The target is a response regulator receiver protein from Anaeromyxobacter, possibly just one domain of it. The site spans its C-terminal helical region and nearby strands and loops, mixing hydrophobic and charged side chains.

Target sequence: MQTAPPPPSVLLLAHPTPASEDLFADLARREDLCLLRVATAAAANRTIDEMPVALVVTCPEVPVAAVESVLSHLERARPGTPVLAVRPRQPPEPAGWGERGVAVLRLPLLAGVLSRSIDVVLGMKRLG

The binder is an antibody Fv, which starts as: VH: QITLKESGPTLVKPTQTLTLTCTFSGFSLTTTLVSVSWIRQPPGKALEWLASIFYNDNKFYNPSLKSRLTVTKDTSKNQVVLTMTNMDPVDTATYYCARAFFFVLDYWGQGTLVTVSS VL: DIQMTQSPSSLSTSVGDRVTITCRASQDILIFLAWYQQKPGKAPKLLIYDADKLQSGVASRFSGSGSGTDFTFTISSLQPEDVATYFCQQRFYLPFTFGQGTKLEIK

Predicted complex (target, then binder):
Amino acid sequence: MQTAPPPPSVLLLAHPTPASEDLFADLARREDLCLLRVATAAAANRTIDEMPVALVVTCPEVPVAAVESVLSHLERARPGTPVLAVRPRQPPEPAGWGERGVAVLRLPLLAGVLSRSIDVVLGMKRLG
Amino acid sequence: QITLKESGPTLVKPTQTLTLTCTFSGFSLTTTLVSVSWIRQPPGKALEWLASIFYNDNKFYNPSLKSRLTVTKDTSKNQVVLTMTNMDPVDTATYYCARAFFFVLDYWGQGTLVTVSS
Amino acid sequence: DIQMTQSPSSLSTSVGDRVTITCRASQDILIFLAWYQQKPGKAPKLLIYDADKLQSGVASRFSGSGSGTDFTFTISSLQPEDVATYFCQQRFYLPFTFGQGTKLEIK
Repeated sequence: MQTAPPPPSVLLLAHPTPASEDLFADLARREDLCLLRVATAAAANRTIDEMPVALVVTCPEVPVAAVESVLSHLERARPGTPVLAVRPRQPPEPAGWGERGVAVLRLPLLAGVLSRSIDVVLGMKRLG
Repeated sequence: QITLKESGPTLVKPTQTLTLTCTFSGFSLTTTLVSVSWIRQPPGKALEWLASIFYNDNKFYNPSLKSRLTVTKDTSKNQVVLTMTNMDPVDTATYYCARAFFFVLDYWGQGTLVTVSS
Repeated sequence: DIQMTQSPSSLSTSVGDRVTITCRASQDILIFLAWYQQKPGKAPKLLIYDADKLQSGVASRFSGSGSGTDFTFTISSLQPEDVATYFCQQRFYLPFTFGQGTKLEIK
């Protein structure tokens, strides 16, 4: 083995709120991820165009329309890129997100659930 | 409507290689986070996970059986194939294939009983 | 490997009774536990995922709770069609492992 591959890039789409700042801080401590943060769907879509993003995470305050914009862009530019959408209990997301590669994590989240869900999506190796 | 069906031999002799095919409909194994898993259940015993193959061709095997298992897919035919070498009477079980989304096994096939005997 | 221990191994109760089945993981699996129903001669059917989330199309009399290592599956009022074996399964670490099952019968 020559060199370890660079850590996968995780793109966090989040408005700056106390909850999203806590989420960012927890994920930023992980040395096995390259965490990228953007505040808008337009910025997310530009980042997706510019670099290989392994996973997109969306925070609960991000509106459905913004998530839909990113999903449509991923389907065109980077098919097969998964999305973890952290969502409030209400309102429900549109039907068909699972068929588009979106796993929904519903608030409230027990500590560690988001971080482990990222492991499940990206690092199947860490599961075993 | 999502369905899966296992097919292959119901009787194999010890040392032979088992090949099972899972044919599914109602979903595509190209959908992000979707996978197909193989699980077996010996008569009267707990279910045992064998292998999983993901939309992106990542493959995972039960470490206790890894040297004997191979899983492959043909997404154009909606099929997943499990190969298990060096069969032994203790491998007698009902073999299931199941769809998973994000590792949640939400749809299962009916299962096929495979008997390993002389 | 994470061992999943179910209790009881079998249970016989009356229609209308509350049924409780427990599952214990040998180490912390957070919420990554599912419950399945397997009726005689049929394939397993997913009832509960992520400890307490009811799968679409599953009757509301089924519920789950717990986190960490101790999990509970409940049928609030047993119906005749609920005769089955019930399994828990963890999806926290590979290999994914199942409980040995609880066979539920009606008196």

All structures and binding effects here are computed, and only experiments could confirm them. Numbering runs sequentially along each chain rather than by an antibody scheme. Binder residues carry VH or VL, and unlabelled residues are the target's. Each variant is built on and compared with the best design so far, called the template.

## Variant 1: VL 93

Q: What does VL p.Tyr93Gly do in CDR-L3?

A: It is predicted to boost binding greatly, and this variant becomes the template. The tyrosine rests against Arg116, which glycine only grazes. Reduced contact does not explain the gain, though glycine may let the loop settle more comfortably.

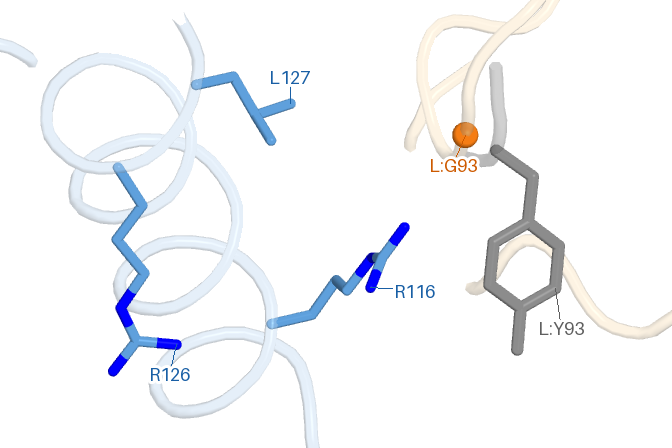
VL p.Tyr93Gly near Arg116, Arg126 and Leu127, with the old side chain gray, the new residue orange and target residues blue. Dashes in these pictures mark polar contacts in a single prediction; the description keeps to bonds found in a majority of the models.

## Variant 2: VH 33 and 56

Q: How does VH p.Leu33Tyr/p.Asn56Ile fare?

A: It ranks far worse. In the template, VH Leu33 lies against Pro82, while VH Asn56 has no lasting target contact. The variant cannot be placed reliably. Tyrosine may crowd the proline, but neither replacement can be singled out.

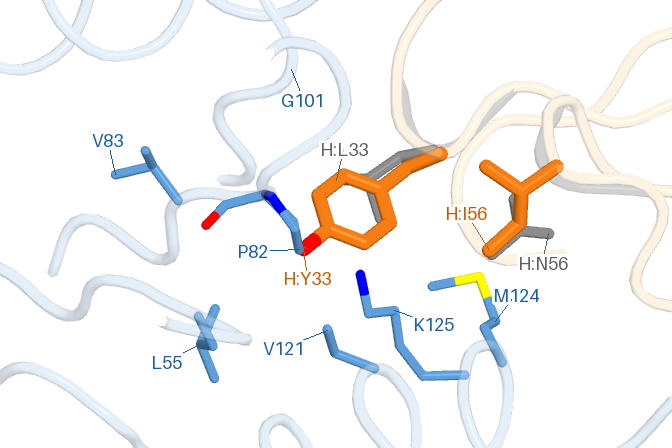
VH p.Leu33Tyr/p.Asn56Ile overlaid on the template's pose, near Pro82, Val121 and Met124.

## Variant 3: VL 31

Q: Does VL p.Ile31Val matter?

A: It is predicted to be tolerated, with essentially no change, so the template stays. Isoleucine in CDR-L1 sits against Val113. Valine, a carbon smaller, only brushes Val113 and Leu110, but its similar hydrophobic character apparently suffices.

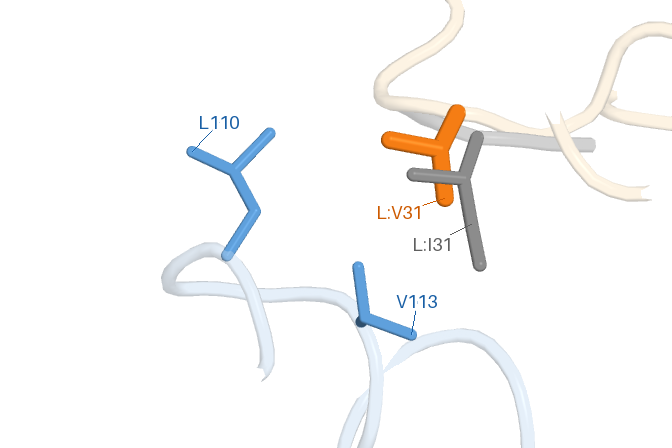
VL p.Ile31Val beside Leu110 and Val113.

## Variant 4: VH 31

Q: What follows from VH p.Thr31Ser?

A: This replacement is expected to reduce affinity. Threonine contacts Glu99, whereas serine finds no steady partner. VH Tyr55 also loses its packing and backbone hydrogen bond at Gly80, and VH Phe101 leaves Val102. Serine may be too small to keep CDR-H1 seated.

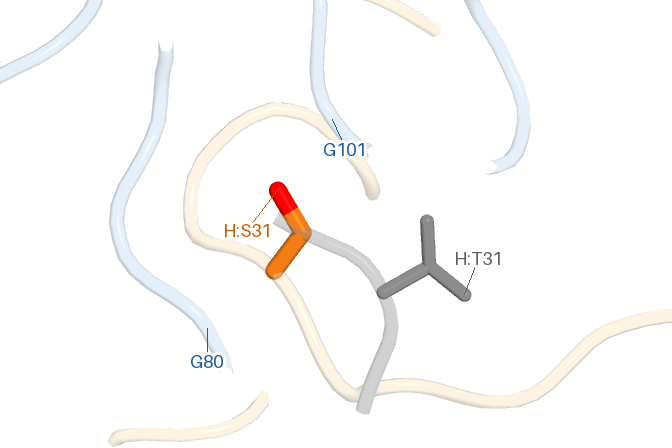
VH p.Thr31Ser near Gly80 and Gly101, with the template overlaid on the new pose.

## Variant 5: VH 31 and 101

Q: What about VH p.Thr31Tyr/p.Phe101Leu?

A: The variant is predicted to bind more weakly. Tyrosine keeps Glu99 and adds Arg100. However, where VH Phe101 covers Gly98, Val102 and Ala103, leucine reaches only Gly98, and neighbouring VH Phe102 loses Leu84. Thinner CDR-H3 packing is a plausible cause, although the two effects are not separated.

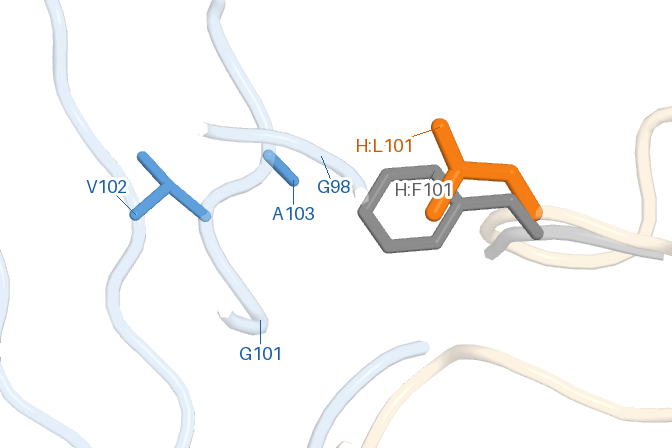
VH p.Phe101Leu beside Gly98, Val102 and Ala103.

## Variant 6: VH 33 and 54

Q: Where does VH p.Leu33Gln/p.Phe54Glu rank?

A: It ranks far worse, and no dependable complex emerges. Glutamine puts a polar group where leucine meets Pro82, while glutamate adds charge at a position with no steady contact. Either could be unwelcome beside this hydrophobic surface.

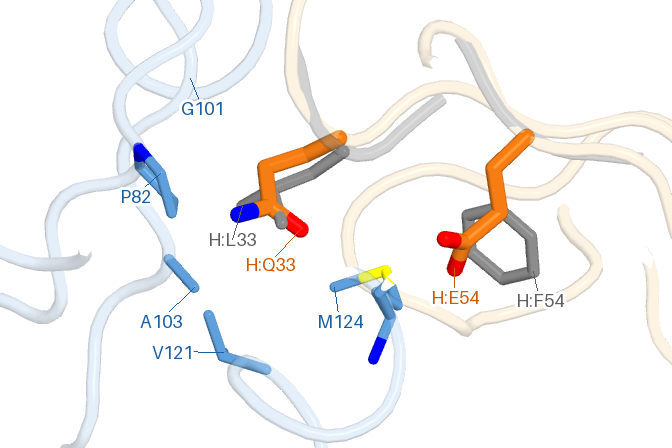
VH p.Leu33Gln/p.Phe54Glu overlaid on the template's pose, near Pro82, Val121 and Met124.

## Variant 7: VL 31 and 92

Q: What is the effect of VL p.Ile31Val/p.Phe92Glu?

A: The pair is predicted to diminish binding sharply. Valine contacts Leu110 as well as Val113 and is neutral alone, which points to the glutamate. It keeps the backbone hydrogen bond to Arg116 but trades ring packing for salt bridges with Arg116 and Arg126. Charge pairing seems a poor substitute for a ring against this arginine.

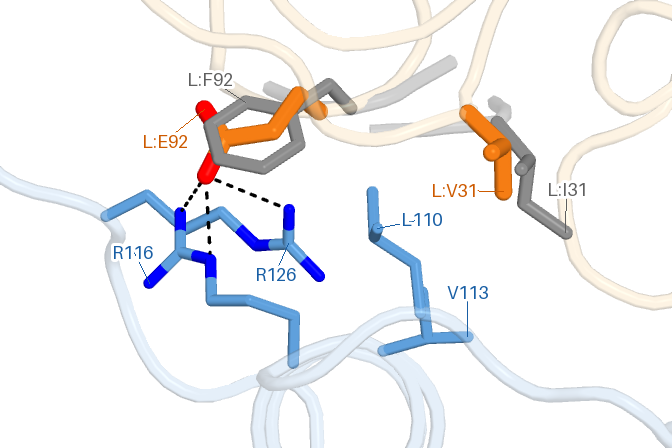
VL p.Ile31Val/p.Phe92Glu with Leu110, Val113, Arg116 and Arg126.

## Variant 8: VH 56 and 102

Q: How does VH p.Asn56Ile/p.Phe102Thr compare?

A: It is predicted to be severely damaging, leaving the binding geometry uncertain. VH Phe102 normally nestles among Leu84, Ala103, Ser117, Val120 and Val121, a space threonine probably cannot fill. Replacing VH Asn56 may also contribute, despite its lack of steady contacts.

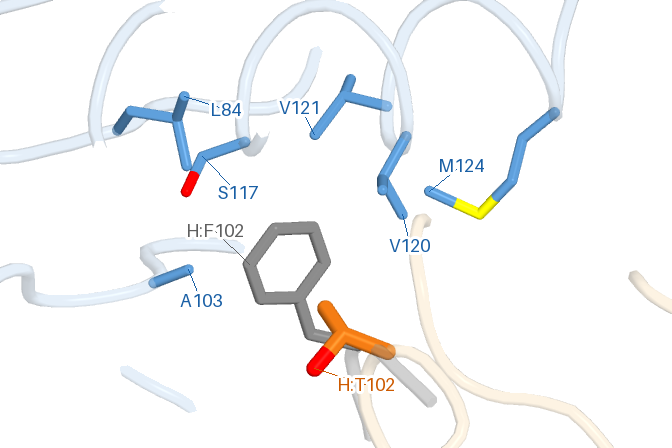
VH p.Phe102Thr overlaid on the template's pose, among Leu84, Ala103, Ser117, Val120 and Val121.

## Variant 9: VH 101 and VL 92

Q: What happens with VH p.Phe101Lys/VL p.Phe92Trp?

A: This variant is predicted to bind much more weakly. Lysine forms a salt bridge with Glu99 but gives up the ring's contacts with Gly98, Val102 and Ala103. VH Phe102 loses Leu84, while VH Leu33 gains Gly101. Tryptophan preserves the Arg116 interactions, so suspicion falls on lysine, without proof.

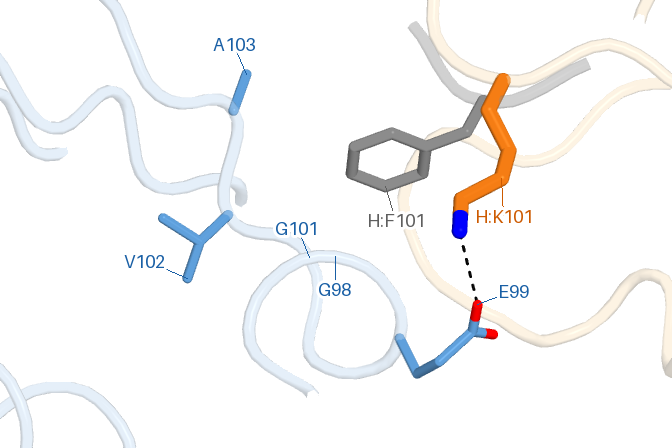
VH p.Phe101Lys near Gly98, Glu99, Val102 and Ala103.

## Variant 10: VH 32 and 33

Q: What does VH p.Thr32Ile/p.Leu33Asn do?

A: It is expected to reduce affinity greatly, and yields no trustworthy placement. In the template, VH Thr32 fits against Gly80, Pro82 and Gly101, with VH Leu33 sharing Pro82. Extra bulk at one position or polarity at the other could spoil this fit.

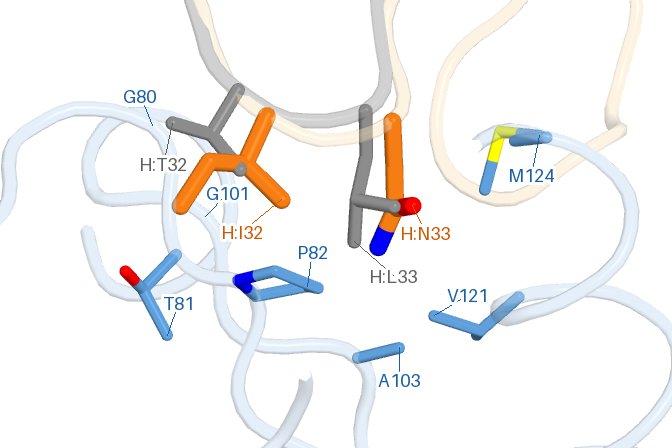
VH p.Thr32Ile/p.Leu33Asn overlaid on the template's pose, near Gly80, Pro82 and Gly101.

## Variant 11: VL 53 and 92

Q: How does VL p.Lys53Glu/p.Phe92Tyr fare?

A: It is expected to enhance affinity greatly, and both replacements enter the template. Lysine only skims the like-charged Arg106, whereas glutamate forms a salt bridge with Arg89, as VL Asp52 now does too. Tyrosine retains the packing and backbone hydrogen bond at Arg116. Better charge matching is a likely explanation, but neither replacement is tested alone.

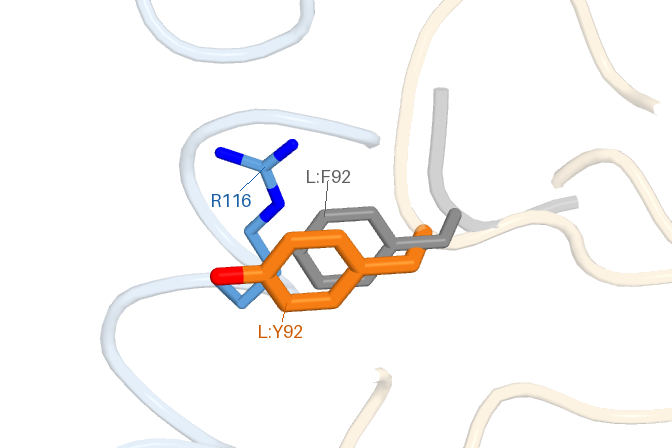
VL p.Phe92Tyr beside Arg116.

## Variant 12: VL 31

Q: What about VL p.Ile31Trp?

A: It ranks far worse than the new template. Isoleucine contacts Val113, but with tryptophan no reliable arrangement is found. Since valine is tolerated, the large ring system probably exceeds the available room.

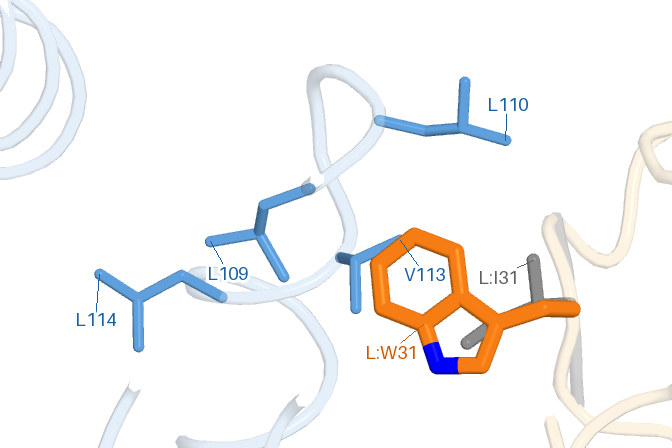
VL p.Ile31Trp overlaid on the template's pose, near Leu109, Leu110, Val113 and Leu114.

## Variant 13: VH 33

Q: What comes of VH p.Leu33Ser?

A: It is predicted to diminish binding. Leucine spans Pro82 and Val121, while serine scarcely reaches Pro82. VH Phe101 loses Ala103, and VH Phe102 exchanges Leu84 and Ser117 for Pro82. The leucine thus appears to support CDR-H3 packing as well as its own.

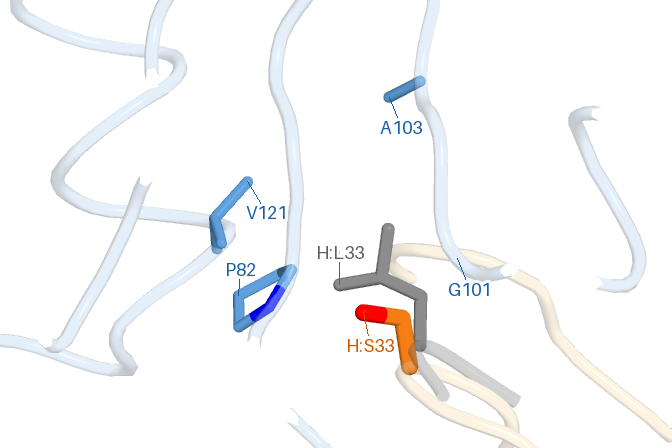
VH p.Leu33Ser with Pro82, Ala103 and Val121.

## Variant 14: VH 60

Q: What is the effect of VH p.Phe60Ala?

A: It is predicted to be advantageous and joins the template. Phenylalanine leans on Gly123, while alanine just grazes Leu127. VH Phe54 now meets Met124, and VH Asn56 and VH Asn58 hydrogen-bond to that residue's backbone. In exchange, VH Tyr55 releases Gly80 and VL Leu94 loses its backbone hydrogen bond with Leu127. Removing the ring may let CDR-H2 settle closer.

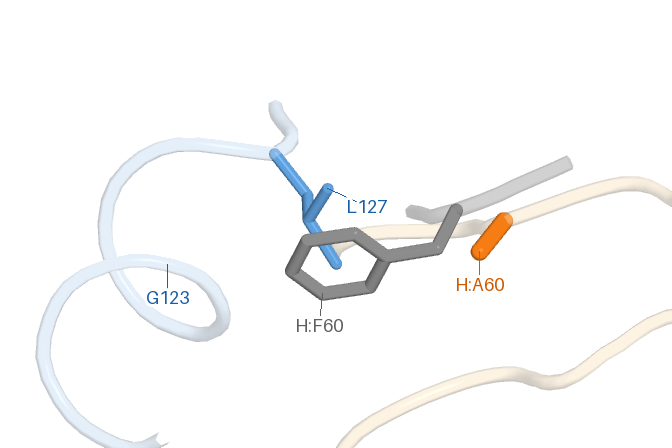
VH p.Phe60Ala beside Gly123 and Leu127.

## Variant 15: VH 33

Q: How does VH p.Leu33Val compare?

A: The variant is predicted to bind far more weakly. Valine keeps Pro82 but swaps Val121 for Gly80, and the binder shifts. CDR-H2 gains contacts, yet VH Thr31 loses Glu99 and VH Thr32 loses Gly80 and Pro82. Valine's shorter reach and branching near the backbone may together unseat CDR-H1.

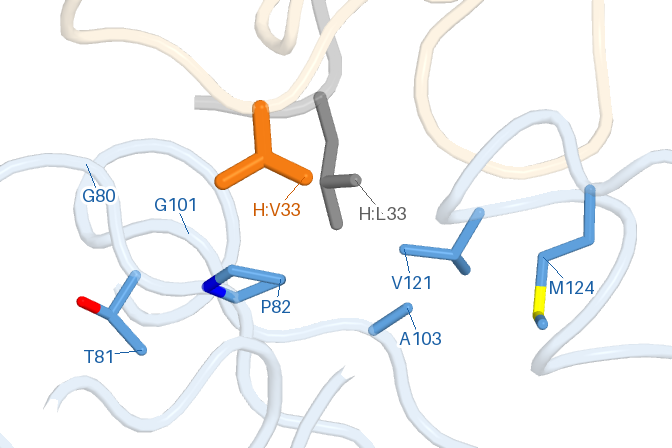
VH p.Leu33Val near Gly80, Pro82 and Val121.

## Variant 16: VH 102

Q: Where does VH p.Phe102Trp rank?

A: It ranks worse, so the template stays. Tryptophan keeps most of phenylalanine's partners but trades Val120 for Leu105. VH Asn56 loses its hydrogen bond to Met124, while VH Asn58 gains one to the Leu127 backbone. The larger ring may fit only by nudging its surroundings.

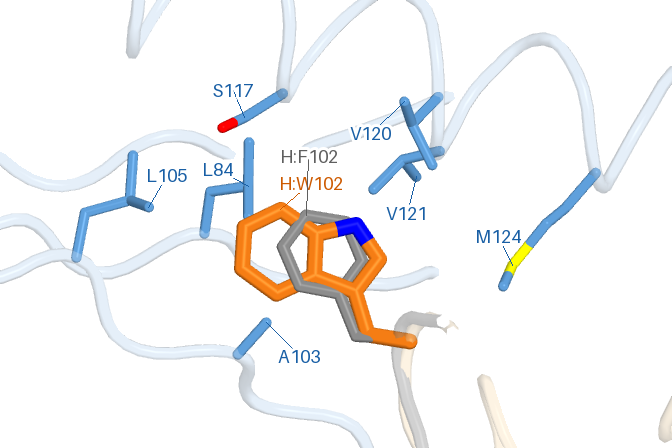
VH p.Phe102Trp among Leu84, Ala103, Leu105, Val120 and Val121.

## The design and its target

Variant 14 is the best overall and ranks far better than the start. It carries VH p.Phe60Ala and VL p.Lys53Glu/p.Phe92Tyr/p.Tyr93Gly, and its interface is confidently modelled.

Its sequence: VH: QITLKESGPTLVKPTQTLTLTCTFSGFSLTTTLVSVSWIRQPPGKALEWLASIFYNDNKAYNPSLKSRLTVTKDTSKNQVVLTMTNMDPVDTATYYCARAFFFVLDYWGQGTLVTVSS VL: DIQMTQSPSSLSTSVGDRVTITCRASQDILIFLAWYQQKPGKAPKLLIYDADELQSGVASRFSGSGSGTDFTFTISSLQPEDVATYFCQQRYGLPFTFGQGTKLEIK

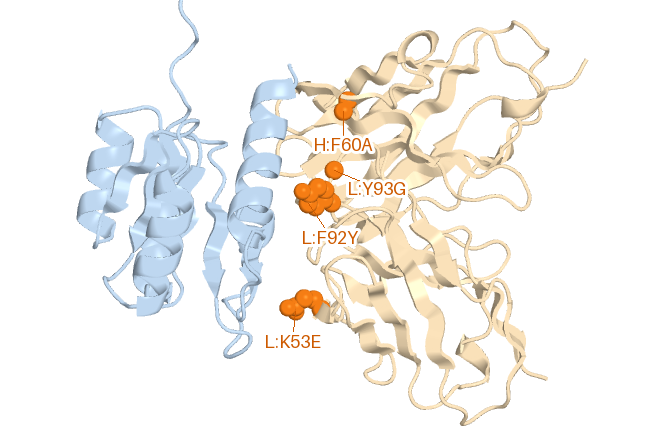
The whole complex, with the target pale blue, the binder pale orange and side chains that differ from the start as orange spheres.

The predictions favor a hydrophobic centre: VH Phe102 between Leu84, Ala103 and the Ser117 to Val121 helix segment, VH Phe101 over Gly98, Val102 and Ala103, and VH Leu33 across Pro82 and Val121, flanked by VH Thr31 and VH Thr32. A small VH 60 appears to help VH Phe54, VH Asn56 and VH Asn58 engage the region around Met124.

On VL, they favor isoleucine or valine at 31, acidic residues at 52 and 53 facing Arg89, an aromatic ring at 92 against Arg116, and glycine at 93. They discourage shortening VH Leu33 or making it polar, trimming VH Thr31, placing tryptophan at VL 31 or VH 102, and giving up aromatic packing for a salt bridge.